# Binding a peptidase A2 domain: a minibinder, edit by edit

## The target and its site

The target is a peptidase A2 domain-containing protein from an Omnitrophica bacterium, and the sequence used may be just one domain of it. The site is made mostly of strands, with a neighbouring loop and a little helix. Every structure and outcome here is a model's prediction, and none has been checked in the laboratory.

Target sequence: MSTRIGLDFRRVPDVELLHRGIVHIRLLCRVQFQTLTDNLLVRSAIVDTGAPLCLIPSDLWEQVRTQQFEATRIGGLMMQKDRAIPGRVGILSMTLLDPQSRQYRLTVRAFLAQTTDVPLILGFQDCLEKATVHLSYPRYEAWLEFD

Starting minibinder, 94 residues: MEDLPLSDRNYIVLVLDPKKDDILVKPAKSKKEVKKALKKAKEGPPSKSLLDEAKSVVKHLQKTFIIKKVKIIENGKPEVILIDPKPKKKKKKK

A model of the two together, with the target as the first chain:
């Protein structure tokens, strides 16, 4: 039986470009993490079909059990303007949630960024590659479907 | 939600962080621990979007646990207080 995780469309004004009528459209998914103190942390992630890895900011992954790979750089993770973000690849578990209380657990290899200045991003490796992405802008509907 | 360790705890507290747009779900064994968790709540009212997402997290909890009482404080420190939560009789998901 497949599992559907509904996604949210969010129109976000660009501070620099709003005066020109440009807004960003972002596709969001709630993600749950079990913390090292046995709490759960829920945060919105950007679903990015152009991202090779999930990107995890440091204020998040420092609270979560990880298995970090030693000194291996997987191709530069350039977020904006060719700036490399320092970090390491590591393994962590997460659970995708949707508003209809469906959930899907994943263990992923992800880029553990050494900064809080990046968003939480769901990328391809171990995550989006396992799903069919359904997207309908006219109906404001989107979901991930995992077999 | 199934990963929340409630065997020795009778409350679940949701702590909203308006700055990070986070929802922290914390188990608590007593009203004293609930009050301690609330003191760590971040100041400022949560956005409507964060409040709506907190309500969605409550719905997840209600599908996983038997919940006697839900209290959401809209004055900047929303919380869910679960009195005597027990796992539902549904099979655990693995």

The binder's second strand pairs with the target strand running through L40 and V42. Its second helix lies across target R30 and the loop from D98 to R102, while its N-terminal loop reaches target Q32, Q34 and R105.

Each step is compared with the parent, the best design so far. Edits always name binder residues.

## The helix, the paired strand and their surroundings

Is H60Y predicted to enhance affinity, reduce it or be neutral? Binder H60 hydrogen-bonds to the backbone of target D98 and rests against target S101. The edit is predicted to reduce affinity, and the starting design stays. The variant has no reliable placement on the target. Tyrosine is longer than histidine and may be unable to make the same backbone bond in the space available.

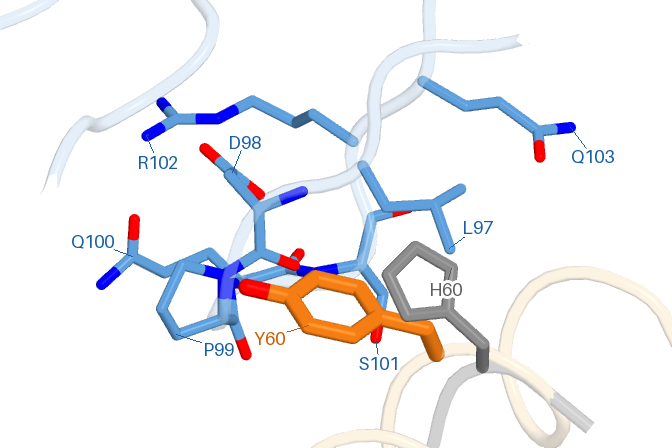
H60Y laid onto the parent's pose beside target L97 to Q103, with the old side chain gray, the new one orange and target residues blue. Each close-up shows one of several predicted models, with close polar atoms joined by dashes; the description keeps to bonds found in a majority of the models.

Would V25I lose grip on the target? Binder V25 pairs backbone to backbone with target L40 and also packs against it. Yes, the modelled grip loosens, and the edit is dropped. No trustworthy complex emerges, so the contacts cannot explain why one extra carbon matters.

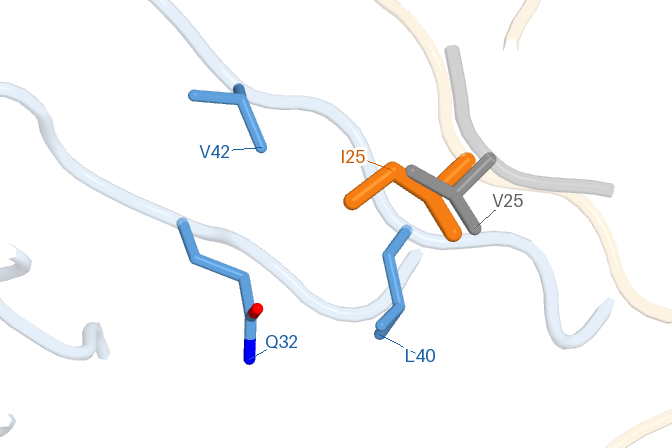
V25I laid onto the parent's pose, with target Q32, L40 and V42.

Does P27N+K59N+K63T affect binding? Binder P27 lies against target N39, while binder K63 leans on target S101 and K59 grazes it. It seems to: predicted binding weakens, and the parent stays. The variant's position is uncertain. Losing proline's rigidity or the lysines' reach could matter, but the effects cannot be separated.

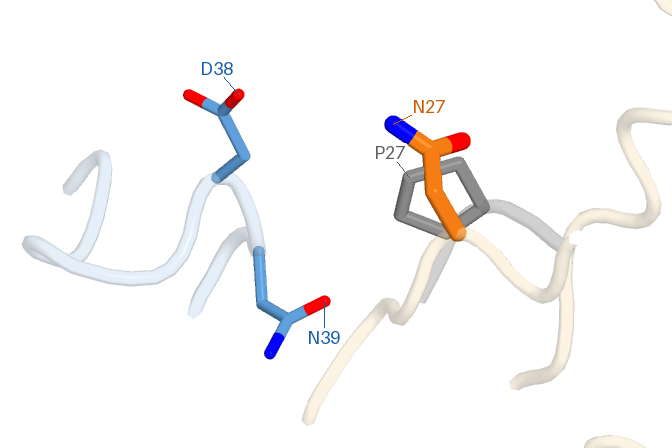
P27N with target D38 and N39.

Would K20E make the complex more or less stable? Binder K20 forms a salt bridge with target D59 but also sits near the like charge of target R43. The complex is predicted to be less stable, so lysine stays. The model finds no convincing arrangement. Glutamate might suit the arginine, but repulsion from target D59 plausibly outweighs that.

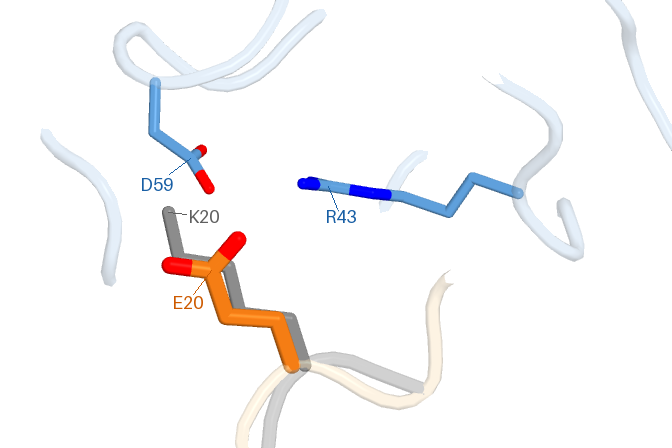
K20E laid onto the parent's pose, with target R43 and D59.

How does predicted affinity change with E2T+D22T+P27A? Binder E2 brushes target Q103, and binder P27 touches target N39. Binder D22 packs against target L41 and forms a salt bridge with target R43. Predicted affinity falls, and the edits are discarded. The variant does not dock reliably. Removing the acid opposite target R43 is a reasonable suspect, though the other edits may contribute.

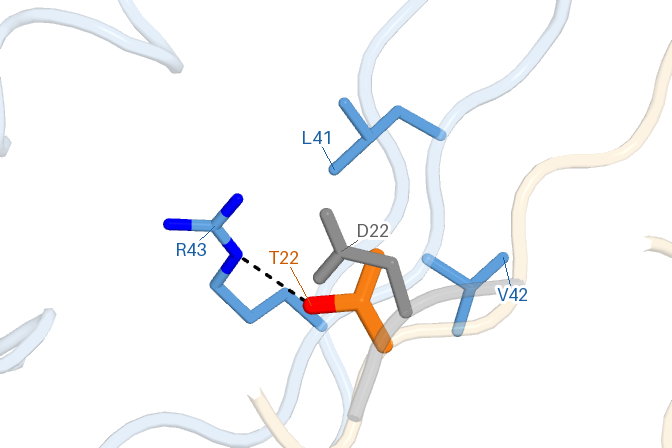
D22T with target L41, V42 and R43.

## The helix face, the strand and the binder's loops

Does S56T leave binding unchanged? Binder S56 only skims target D98 and P99. No, predicted binding goes up, and this variant becomes the parent. Threonine keeps those light contacts and also brushes target R30. Its added methyl group may fill a small gap, although so modest a change in contacts explains the gain only weakly.

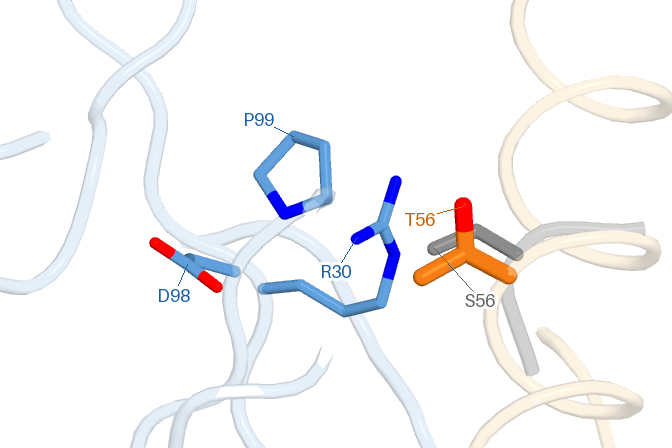
S56T with target R30, D98 and P99.

Should D3E be classed as affinity-enhancing, affinity-reducing or neutral? Binder D3 makes a backbone hydrogen bond to target Q34 and a salt bridge with target R105. The prediction is affinity-reducing, so aspartate stays. The variant cannot be placed with confidence. Since the charge is preserved, length may be the problem: a longer acid might not satisfy both partners at once.

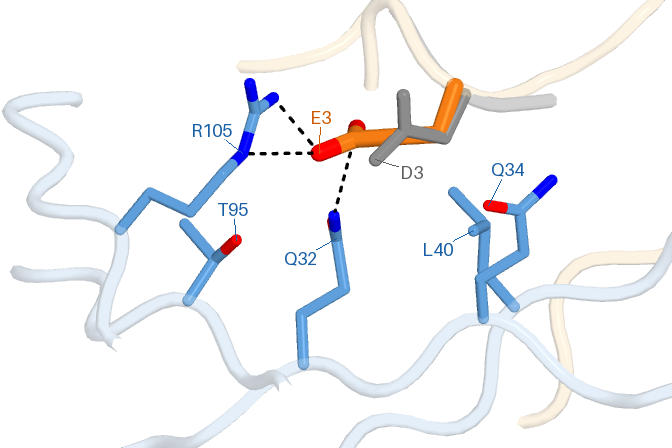
D3E with target Q32, Q34, L40, T95 and R105.

With T56 in the binder, would V25I lose grip? Binder V25 still pairs with and packs against target L40. Yes, the modelled grip loosens greatly, and valine is kept. Again there is no dependable complex to show a cause.

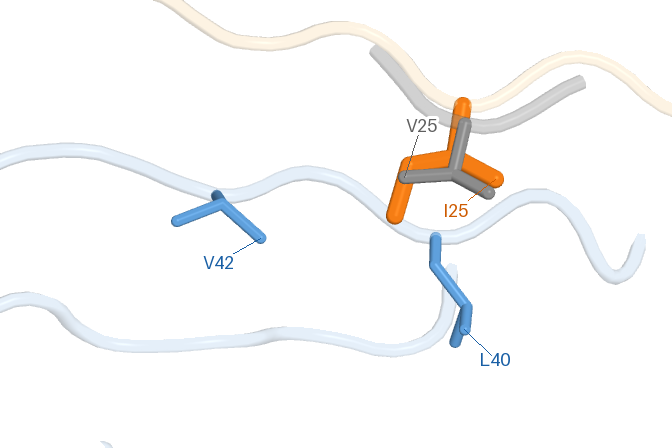
V25I with target L40 and V42.

Does R9Y+K20N+I23A alter binding? Binder R9 and K20 form salt bridges with target D38 and D59 respectively, and binder I23 pairs through its backbone with target V42. It seems to: predicted binding weakens sharply, and the parent stands. The binder's placement becomes unclear. The edits remove charges that complement target acids, and alanine favors a strand less than isoleucine does, but no single edit can be blamed.

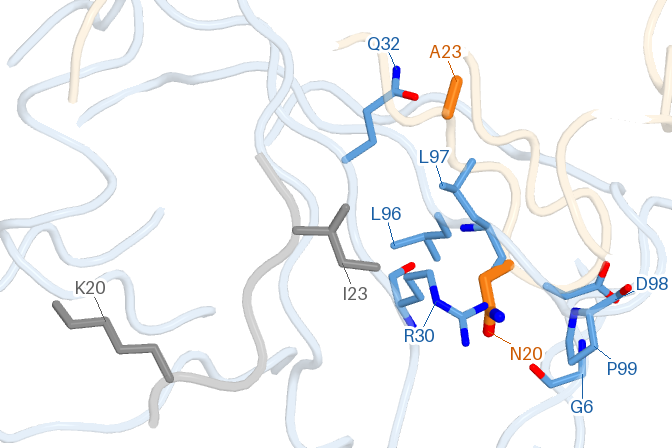
I23A and K20N laid onto the parent's pose, with target G6, R30, Q32 and L96 to P99.

Would the complex be more or less stable with K26R+S49D+K59R? Binder K26 rests on target N39, binder S49 hydrogen-bonds to target R10, and binder K59 grazes target S101. It is predicted to be much less stable, and none of the edits is kept. No credible docking results. Aspartate near an arginine looks attractive, and lysine to arginine looks mild, so simple chemistry does not explain this.

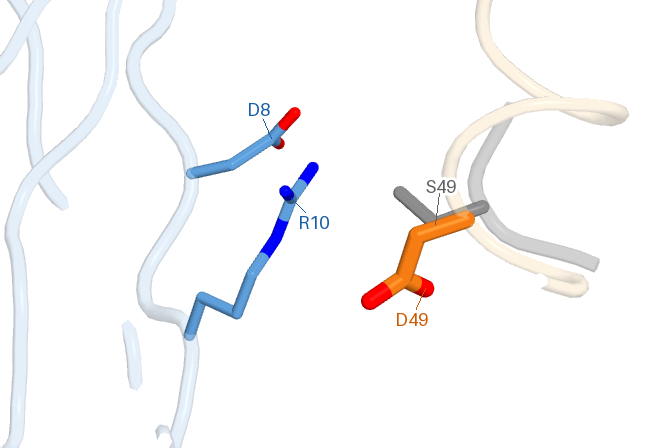
S49D with target D8 and R10.

## The arginine-rich surface and the strand pairing

What does E53T do to predicted affinity? Binder E53 forms salt bridges with target R10 and R30, packs against R30 and hydrogen-bonds to target S44. Predicted affinity rises greatly, and E53T joins S56T in the parent.

Threonine gives up the salt bridges and the bond to target S44, but it hydrogen-bonds to target R30 and still packs against it. Binder K59 gains a hydrogen bond to target Q100 and binder H60 reaches target R102, while binder M1 loses its backbone bond to target Q32. The shorter side chain may let the helix seat better against the target loop. A salt bridge is not automatically the best use of a position, since charged groups pay a price for leaving water.

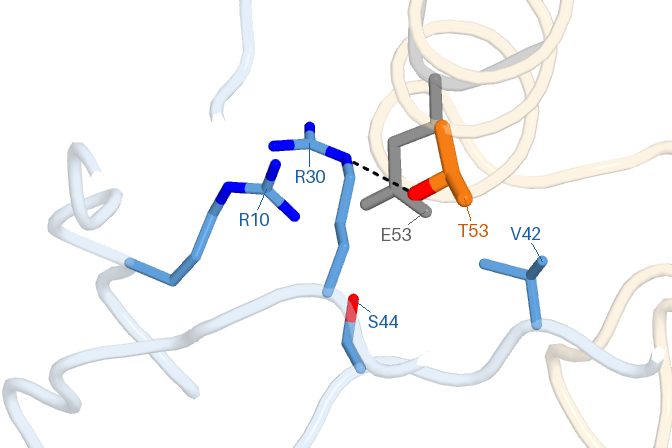
E53T with target R10, R30, V42 and S44.

Now that the binder carries T53, does V25I leave binding unchanged? Binder V25 retains its pairing and packing with target L40. Yes, predicted binding is about the same, and the parent is not replaced. Isoleucine makes the same contacts as valine. The earlier losses therefore seem to depend on the rest of the binder, and this parent may simply be more tolerant.

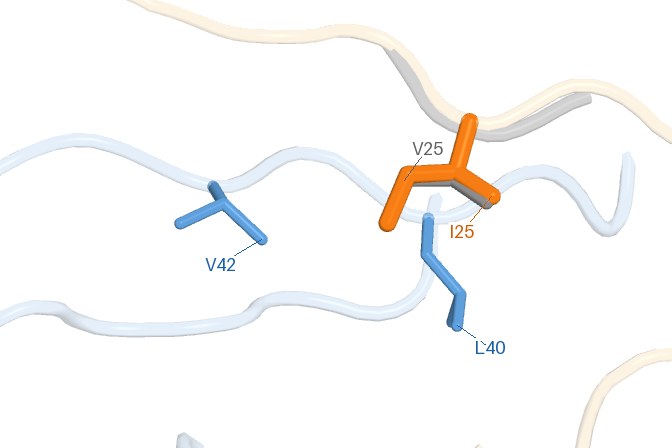
V25I with target L40 and V42.

Is D22R expected to enhance affinity, reduce it or be neutral? Binder D22 packs against target L41 and R43 and forms a salt bridge with R43, though it lies near the acidic target D59. The edit is predicted to reduce affinity strongly, so aspartate remains. The model cannot settle on a complex. Arginine probably turns attraction to target R43 into repulsion. This fits the loss with the variant containing D22T, which also lacks the acid.

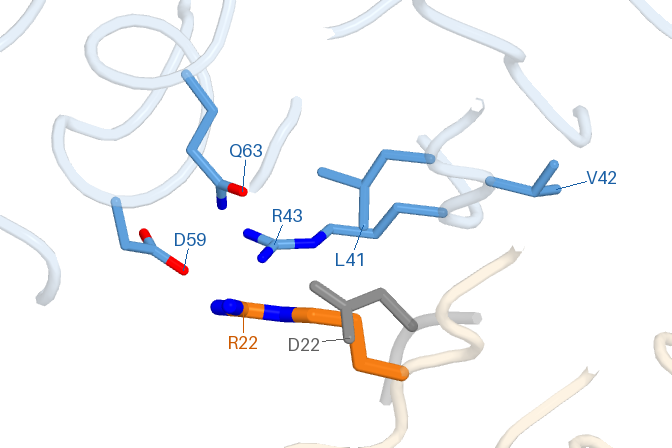
D22R laid onto the parent's pose, with target L41, V42, R43, D59 and Q63.

## The flanks of the strand and helix

Would M1Y+S49E+H60V lose grip on the target? Binder M1 touches target Q32, and binder S49 hydrogen-bonds to target R10. Binder H60 bonds to the backbone of target D98 and nestles against target L97, S101 and R102. Yes, the modelled grip loosens, and the parent stays.

Binder Y1 hydrogen-bonds to target Q32 and packs against it and L40. Binder E49 gains packing and a salt bridge with target R10, plus a hydrogen bond to target S44. But binder V60 touches only target S101. Binder K59 also loses its bond to target Q100, and binder D22 its packing on target R43. Losing histidine's hold on the loop may outweigh the gains, in line with H60Y, though this step does not isolate it.

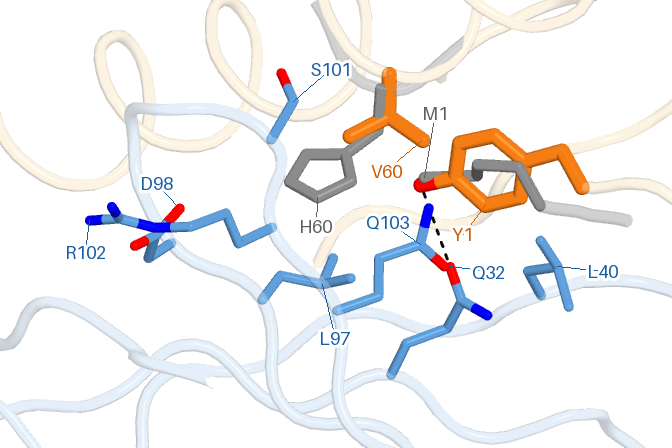
H60V and M1Y with target Q32, L40, L97, D98 and S101 to Q103.

Does L24N make a difference to binding? Binder L24 packs against target N39 and L41. It seems to: predicted binding weakens greatly, and leucine is kept.

Asparagine hydrogen-bonds to target R43 instead, and the binder shifts. Binder D21 picks up contacts with target R10, R30 and S44. Binder D3 loses its backbone bond to target Q34, and binder D22 moves away from target L41 and D59. Leucine's nonpolar packing likely holds the strand in position, a job the new polar contacts do not appear to take over.

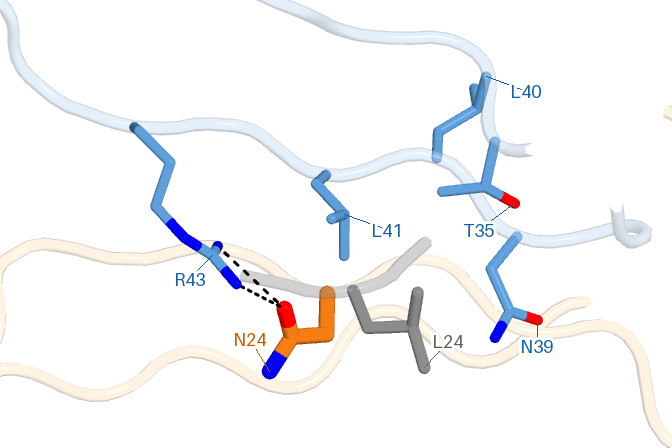
L24N with target T35, N39, L40, L41 and R43.

Would D52Y give a more or less stable complex? Binder D52 makes only glancing contact with target R30. The complex is predicted to be about equally stable, so the parent is unchanged.

The tyrosine lies against target D8, R30 and P99. Binder S49 gains hydrogen bonds to target R30, and binder T53 meets target V42. In exchange, binder D3 loses its bond to target Q34, binder T56 its packing on target R30, and binder K59 its bond to target Q100. The ring seems to fit, with gains and losses roughly cancelling.

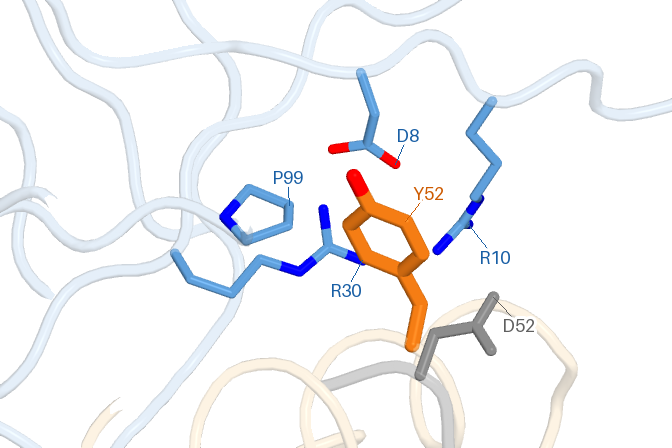
D52Y with target D8, R10, R30 and P99.

How does predicted affinity respond to P5N+V25I+K59R? Binder P5 rests on target D38, binder V25 pairs with and packs against target L40, and binder K59 hydrogen-bonds to target Q100. Predicted affinity rises, and all three edits are carried forward.

Binder N5 only brushes target D38, and binder I25 keeps valine's contacts. Binder R59 hydrogen-bonds to the backbone of target P99 and lies against Q100, while binder H60 lets go of target R102. Arginine's hold on the loop is a plausible contributor, and V25I alone is neutral on this parent. Still, neither P5N nor K59R is tested alone, and K59R also appears in an earlier losing combination.

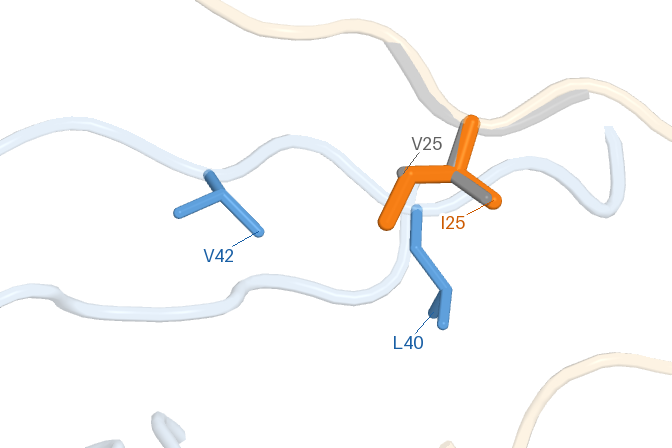
V25I with target L40 and V42.

## The whole interface

The best design carries P5N+V25I+E53T+S56T+K59R. It is predicted to bind far better than the starting design, and its interface is modelled with confidence.

Its sequence: MEDLNLSDRNYIVLVLDPKKDDILIKPAKSKKEVKKALKKAKEGPPSKSLLDTAKTVVRHLQKTFIIKKVKIIENGKPEVILIDPKPKKKKKKK

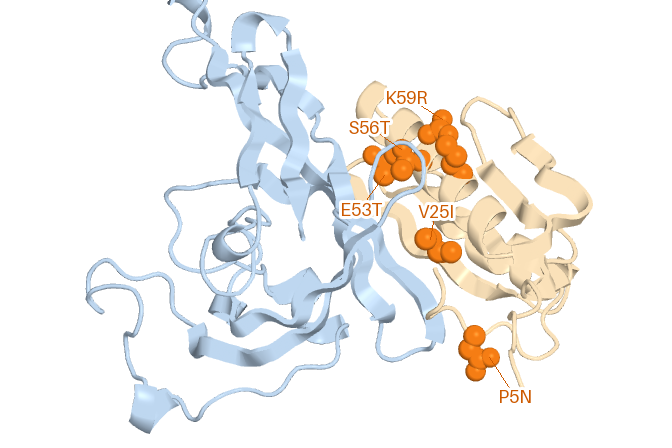
The whole final complex, with the target pale blue, the binder pale orange and side chains that differ from the start as orange spheres.

## What this target wants

The predictions favor a binder strand whose positions 23 and 25 pair with the backbone of target V42 and L40. Between them, they favor nonpolar leucine at 24, covering target N39 and L41. Position 25 accepts valine or isoleucine, but isoleucine only once T53 is present among the designs tried.

Around the strand, they favor matched charges: binder D22 opposite target R43, binder K20 opposite target D59, and the short acid of binder D3 opposite target R105.

On the helix, they favor compact threonines at 53 and 56 against target R30, with T56 also meeting target P99. Histidine at 60 suits the target loop, bonding to the backbone of D98 and packing against L97 and S101. Arginine at 59 fits beside target P99 and Q100, though its own contribution is unresolved.

They disfavor reversing the charge at binder positions 20 or 22, lengthening the acid at 3, putting asparagine at 24, and replacing H60 with tyrosine or, less certainly, valine. Extra contacts alone are a poor guide: tyrosine at 52 brings no predicted gain, while giving up the salt bridges at 53 brings a large one.